# Exploring a minibinder interface, one candidate at a time

The target was a DUF6378 domain-containing protein.

Target sequence: MNILEQANDIVNKRSEEKERQYGPFSEGMRRAAQIASGMTGKDFCAEDMYAALVALKLSRHSYNYKEDNLLDACAYIGALDNYEKEKRDESNKG

Starting binder: SLSKKELIDIAIVPRVIATVQLSDFIREVEQEPEMSEEELKYAEEELKFLKSTVEDADEVAEELIEEAEKLN

Here is the predicted structure of the unmutated complex.
Amino acid sequence: MNILEQANDIVNKRSEEKERQYGPFSEGMRRAAQIASGMTGKDFCAEDMYAALVALKLSRHSYNYKEDNLLDACAYIGALDNYEKEKRDESNKG
Amino acid sequence: SLSKKELIDIAIVPRVIATVQLSDFIREVEQEPEMSEEELKYAEEELKFLKSTVEDADEVAEELIEEAEKLN
């Protein structure tokens, strides 16, 4: 099973023996954005926090290879896409 | 050509994210006082993952701060 299929399983299908919680940390991501904005003077949103985690995992892969770093990056990208879709769906209902 | 402040700002962000996610998970676990052995094992694995992410963020931040200190 390639890495993209594995990431899909983690984010959308979940297997207990393989599951990590890459899923919806969305409330934590919004709070992290508020904290980071306050500390830096910048205007971060939750999407920026997901992107920062993707960058972190890619950076760690190049420095200290772990089989999971690329998988983690793919899973966070999938989680970000799910988050943005859920935001659009809820906005359309309102 | 990033400034010292920009490098420090970039260094902070992953640490904030990782720390918030870890803290949120600990609070969730503390609010569920009766967990099965399976739920406890899952929580231990998740905690290990979240701690590892904090360690990754700390290492990157230390590297960026060292680079920032080379600037005026």

All structures and outcomes here were computed, and none was confirmed by experiment.

## 1. Phe49 and Ala57

The first candidate put methionine in place of the binder's Phe49, which rested against target Arg20, and leucine in place of Ala57, which grazed target Leu56. Predicted binding was worse than that of the starting design, so neither was kept.

The binder shifted, with Met49 meeting target Ile10, Phe25, Asp72, Ala75 and Tyr76, and Leu57 meeting Leu53 and Leu56. These added contacts did not explain the loss.

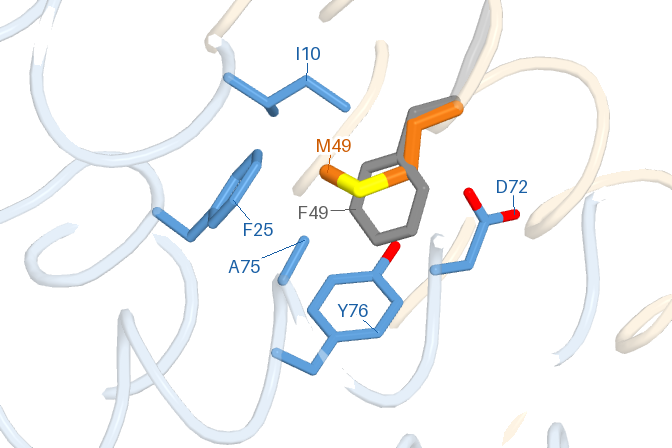
Methionine (orange) in place of Phe49 (gray, old binder overlaid on the new pose), with target residues including Ile10, Phe25 and Tyr76 (blue). Dashes in these pictures mark polar contacts in a single prediction; the text follows the consensus of the predictions, so the two can differ.

## 2. Ile17 and Gln21

Valine went in place of Ile17, which touched target Met29, Met49 and Leu53, and leucine in place of Gln21, which hydrogen-bonded to target Phe25's backbone. Predicted binding stayed level, and both were set aside.

Val17 added target Ala32, while Leu21 lay against target Phe25 and Met29. Nonpolar packing may have offset the lost hydrogen bond.

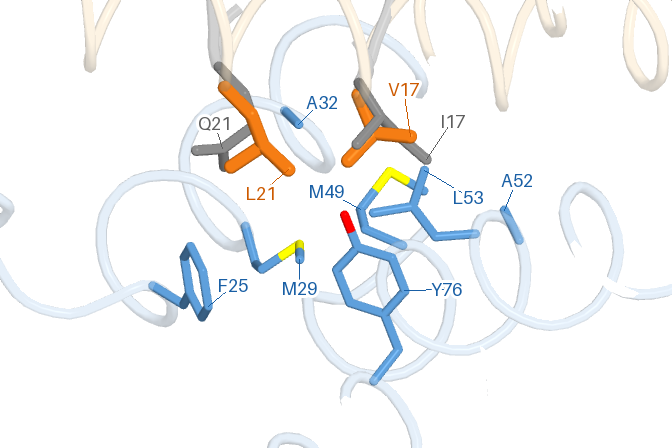
Valine in place of Ile17 and leucine in place of Gln21, near target Phe25, Met29 and Leu53.

## 3. Pro14 and Ile17

Next came isoleucine in place of Pro14, which touched target Leu56, and alanine in place of Ile17, beside target Met29, Met49 and Leu53. The prediction was a probable improvement, and both were carried forward.

Ile14 only brushed the target, and Ala17 retained Met49 and Leu53. Removing proline may have steadied the first helix, or alanine may have fitted more easily; neither was tested alone.

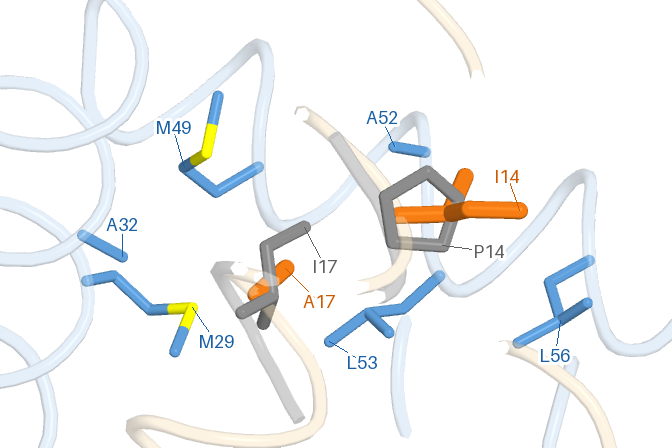
Isoleucine in place of Pro14 and alanine in place of Ile17, near target Met49, Leu53 and Leu56.

## 4. Val16 and Glu28

This candidate had threonine in place of Val16, which touched target Ala32 and Ile35, and methionine in place of Glu28, which touched target Tyr22. Its modelled binding resembled that of the best design so far, which stayed unchanged.

Threonine kept valine's partners, probably because their shapes are similar. Met28 added target Phe25 without evident benefit.

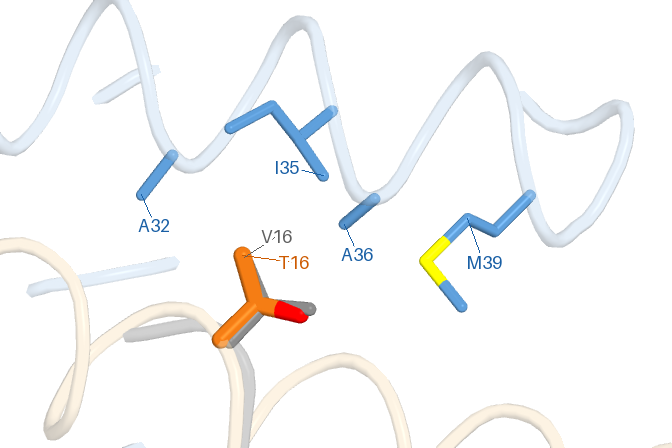
Threonine in place of Val16, near target Ala32 and Ile35.

## 5. Glu6 and Glu28

Valine went in place of Glu6, which skimmed target Lys42, and tyrosine in place of Glu28, beside target Tyr22. The prediction placed the pair level with the best design so far, and neither was adopted.

Val6 remained peripheral. Tyr28 lay along target Arg20, Gln21 and Tyr22 and hydrogen-bonded to the backbone there, suggesting that extra contact with this stretch offered little.

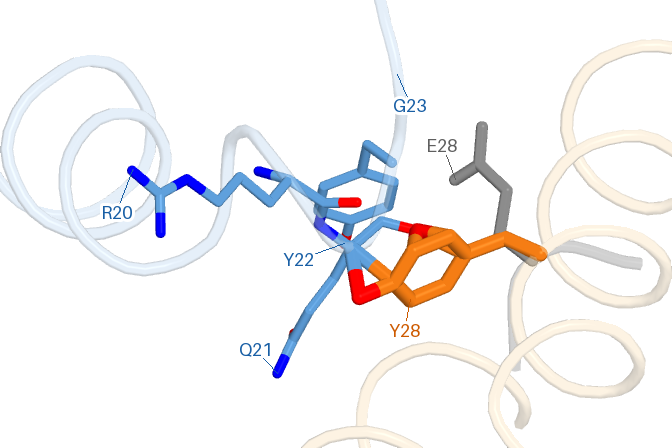
Tyrosine in place of Glu28, near target Arg20, Gln21 and Tyr22.

## 6. Val16 and Asp58

Threonine returned in place of Val16, beside target Ala32 and Ile35, with valine in place of Asp58, which had no consistent partner. Predicted binding was better than that of the best design so far, and both were kept.

Neither position changed partners, but binder Glu28 formed salt bridges with target Arg14, Lys18 and Arg20. Since Thr16 had also appeared in a level candidate, Val58 may have helped indirectly, though the credit remained uncertain.

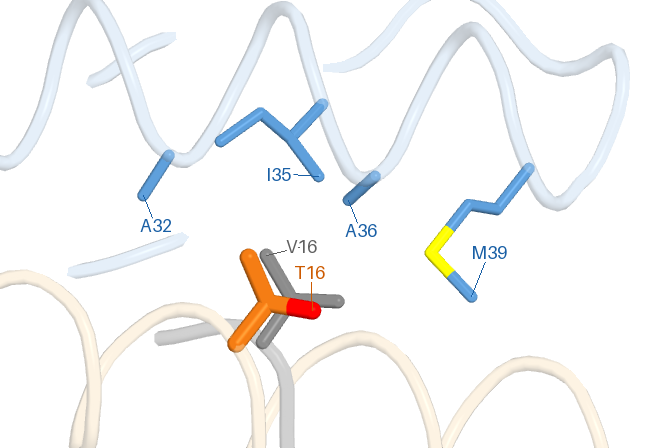
Threonine in place of Val16, with target Ala32, Ile35, Ala36 and Met39.

## 7. Ala17 and Glu55

Valine stood in place of Ala17, which touched target Met49 and Leu53, and lysine in place of Glu55, which paired with target Lys66. The computed result was a probable wash, so neither was retained.

Val17 added target Met29 and Ala32, while Lys55 found no steady partner and binder Glu28 lost its salt bridges. Packing gains and electrostatic losses may have cancelled.

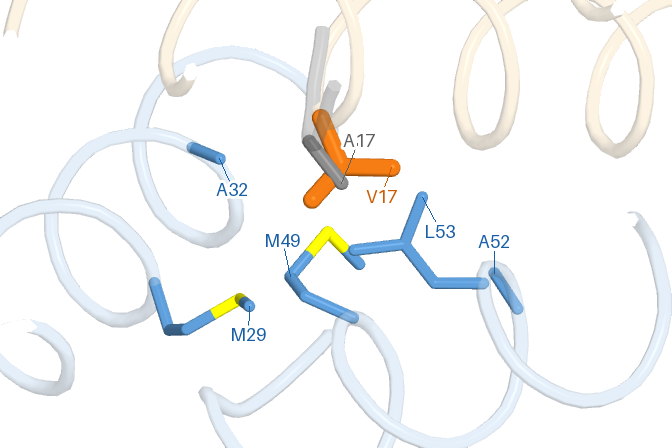
Valine in place of Ala17, near target Met29, Ala32, Met49 and Leu53.

## 8. Glu28 and Phe49

Aspartate went in place of Glu28, which bridged to target Arg14, Lys18 and Arg20, and leucine in place of Phe49, by now nestled among target Ile10, Phe25, Asp72, Ala75 and Tyr76. Expected binding resembled that of the best design so far, which stood.

Asp28 kept both arginines, and Leu49 kept Asp72 and Tyr76. A new bridge from binder Glu32 to target Arg20 perhaps compensated for the smaller side chains.

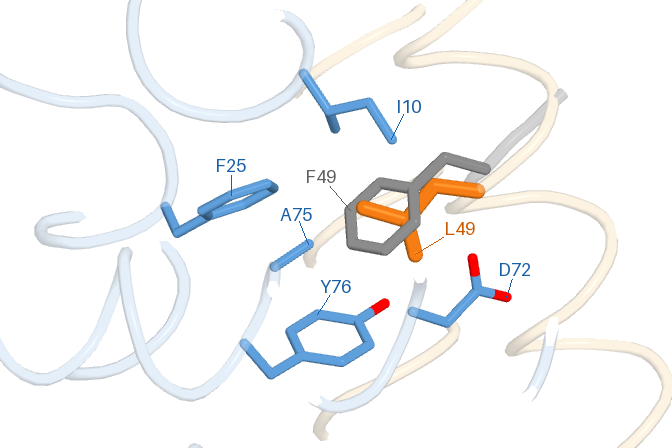
Leucine in place of Phe49, near target Phe25, Asp72 and Tyr76.

## 9. Ser52 and Val60

This candidate put asparagine in place of Ser52, which hydrogen-bonded to target Lys57, and threonine in place of Val60, which touched target Leu56 and Arg60. Modelling placed it level with the best design so far, and it went no further.

Asn52 lost its hydrogen bond, while Thr60 kept Leu56 and gained one to Arg60, plausibly an even trade.

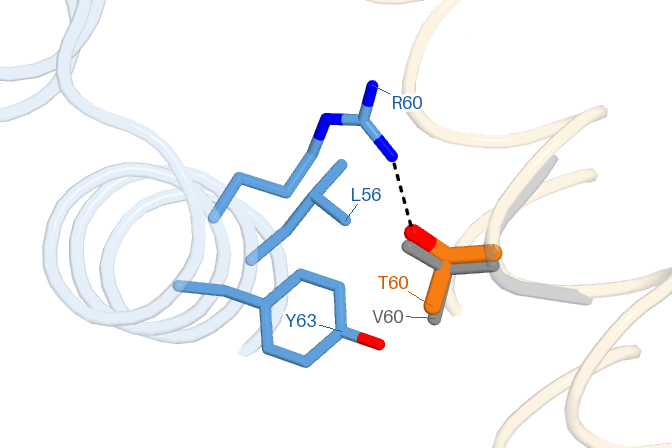
Threonine in place of Val60, near target Leu56 and Arg60.

## 10. Lys5 and Ala17

Arginine went in place of Lys5, which hydrogen-bonded to target Thr40's backbone, and glutamine in place of Ala17, beside target Met49 and Leu53. The prediction put this candidate far below the best design so far, and it was discarded.

Arg5 made no lasting contact, and Gln17 turned toward target Arg31 and Ala32. Its long polar side chain probably suited alanine's greasy site poorly, though either substitution could have hurt.

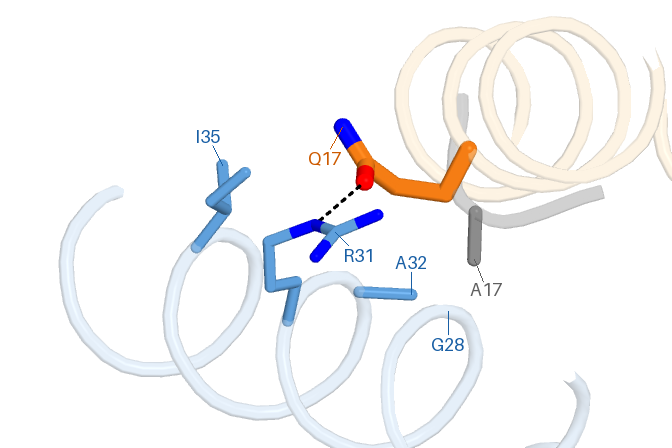
Glutamine in place of Ala17, near target Arg31 and Ala32, with the old binder overlaid on the new pose.

## 11. Lys5 and Gln21

Next were glutamate in place of Lys5 and phenylalanine in place of Gln21. The old residues hydrogen-bonded to the target backbone at Thr40 and Phe25, respectively. Predicted binding was far worse than that of the best design so far, and both were dropped.

Glu5 paired with target Lys42, and Phe21 added target Tyr50, Leu53 and Tyr76. These gains apparently could not replace the backbone bonds and the bridges binder Glu28 lost to target Arg14 and Lys18.

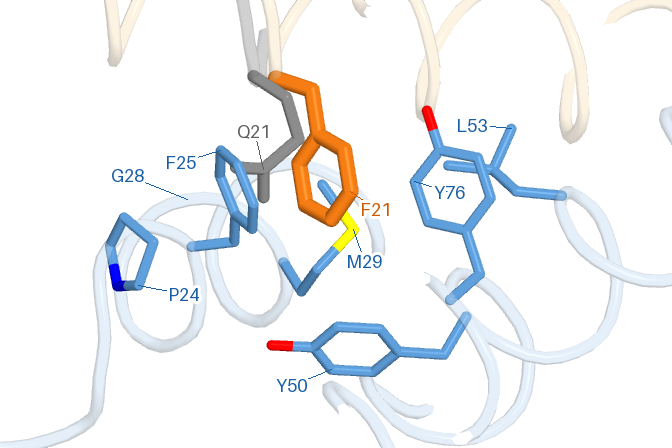
Phenylalanine in place of Gln21, near target Phe25, Met29 and Tyr76.

## 12. Ala17 and Val60

Leucine stood in place of Ala17, beside target Met49 and Leu53, and aspartate in place of Val60, beside target Leu56 and Arg60. Predicted binding dropped sharply, and neither was kept.

The binder could not be placed reliably, leaving no contacts to interpret. Leucine may have crowded its site, or aspartate's charge may have been costly next to Leu56.

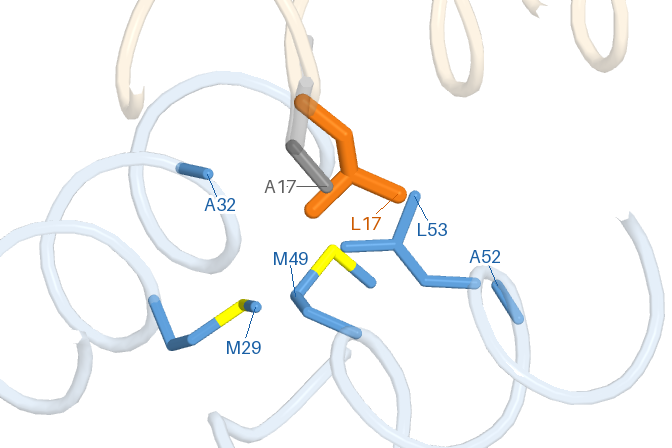
Leucine in place of Ala17, with target Met29, Met49 and Leu53.

## 13. Val13 and Phe49

Isoleucine went in place of Val13, which touched target Phe44 and Met49, and tyrosine in place of Phe49, in the pocket around target Phe25 and Tyr76. The prediction was a probable impairment, and a large one, so both were rejected.

The pose moved, and Ile13 added target Ala36 and Ala52. Tyr49 traded most pocket contacts for hydrogen bonds to target Lys57 and Asp72, perhaps because its hydroxyl needed polar partners.

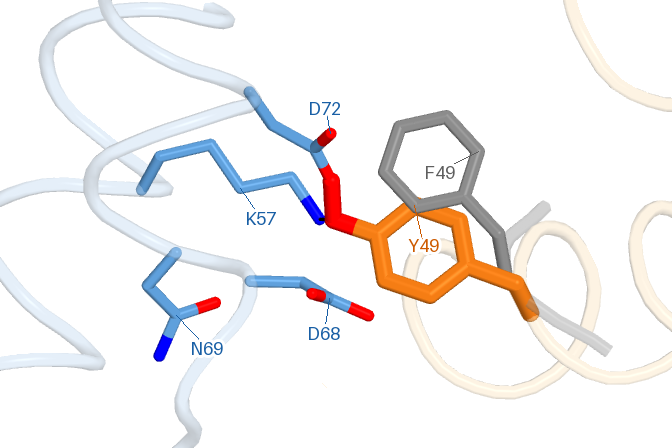
Tyrosine in place of Phe49, near target Lys57 and Asp72, with the old binder overlaid on the new pose.

## 14. Tyr42 and Ser52

This candidate had glutamate in place of Tyr42, which leaned on target Lys13 and Arg14, and histidine in place of Ser52, which hydrogen-bonded to target Lys57. Its modelled binding trailed that of the best design so far, and it was set aside.

Glu42 sat near target Glu17, His52 lost the hydrogen bond, and binder Glu28 lost its bridges. Both charge repulsion and these losses could have contributed.

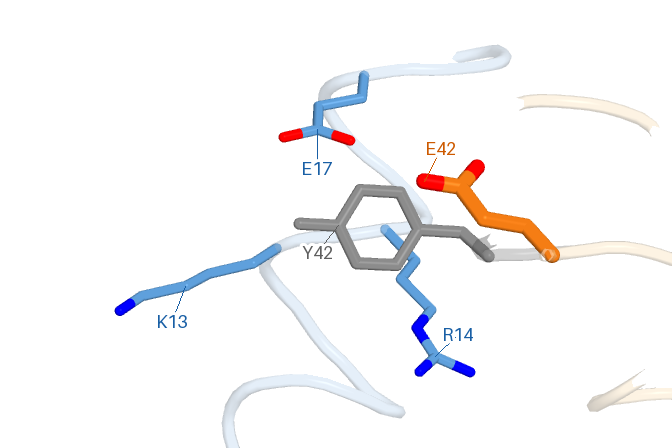
Glutamate in place of Tyr42, near target Lys13, Arg14 and Glu17.

## 15. Ala43 and Glu45

Glutamine went in place of Ala43, which grazed target Arg14, and isoleucine in place of Glu45, which lacked a steady partner. The prediction placed the pair above the best design so far, and both were carried forward.

Gln43 still only grazed Arg14, but Ile45 settled against target Ile10, and binder Tyr42 reached target Asp9. The nonpolar isoleucine pairing was a plausible cause, though it was not isolated.

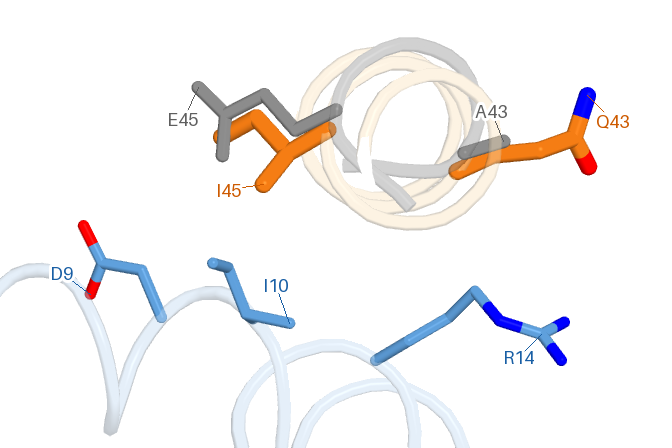
Glutamine in place of Ala43 and isoleucine in place of Glu45, near target Asp9, Ile10 and Arg14.

## 16. Asp9 and Phe49

Isoleucine went in place of binder Asp9, which touched target Thr40 and bridged to Lys42, and tyrosine in place of Phe49, still in its pocket. Predicted binding was far worse than that of the best design so far, so neither stayed.

No dependable pose emerged. Tyr49 had now featured in two large losses, making its hydroxyl a suspect, although removing Asp9's charge could also have mattered.

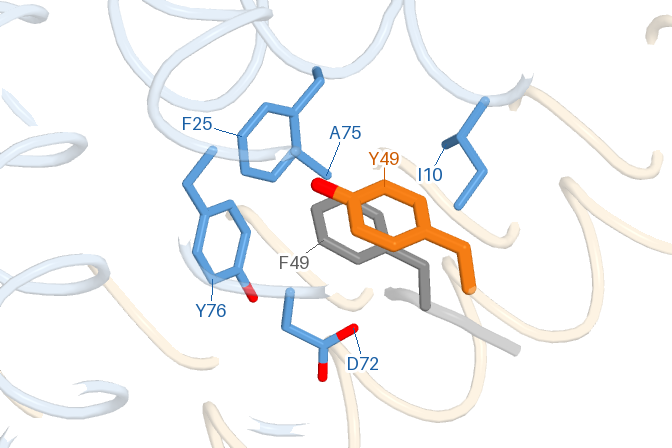
Tyrosine in place of Phe49, with target Ile10, Phe25 and Tyr76.

## What the target wanted

Candidate 15 was the overall best, with predicted binding far better than the start's and a confidently modelled interface. It carried Ile14, Thr16, Ala17, Gln43, Ile45 and Val58.

Final binder: SLSKKELIDIAIVIRTAATVQLSDFIREVEQEPEMSEEELKYQEIELKFLKSTVEDAVEVAEELIEEAEKLN

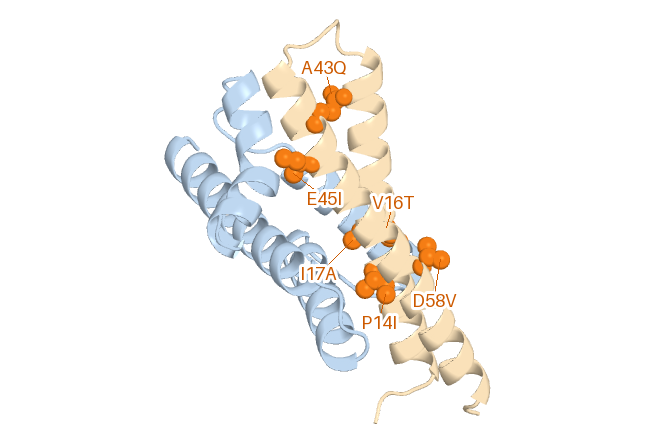
The final complex, with the target pale blue, the binder pale orange and substituted side chains as orange spheres.

Along the binder's first helix, the predictions favored compact side chains at 13, 16 and 17 against the target's nonpolar surface. Position 17 accommodated alanine or valine, whereas candidates with glutamine or leucine fared badly. The best design also kept backbone hydrogen bonds from Lys5 and Gln21, and acids at 9, 24 and 28 facing target lysines and arginines.

Along the second helix, they favored phenylalanine at 49, with leucine tolerated, and Ile45 against target Ile10. Tyr42 and Val60 supplied further packing, while Ser52, Asp56 and Glu59 gave target Lys57 and Arg60 polar or acidic partners.

Because substitutions came in pairs, individual blame remained an inference. Still, the predictions argued against tyrosine at 49, an acid at 42 or 60, and giving up the backbone bonds at 5 and 21 together.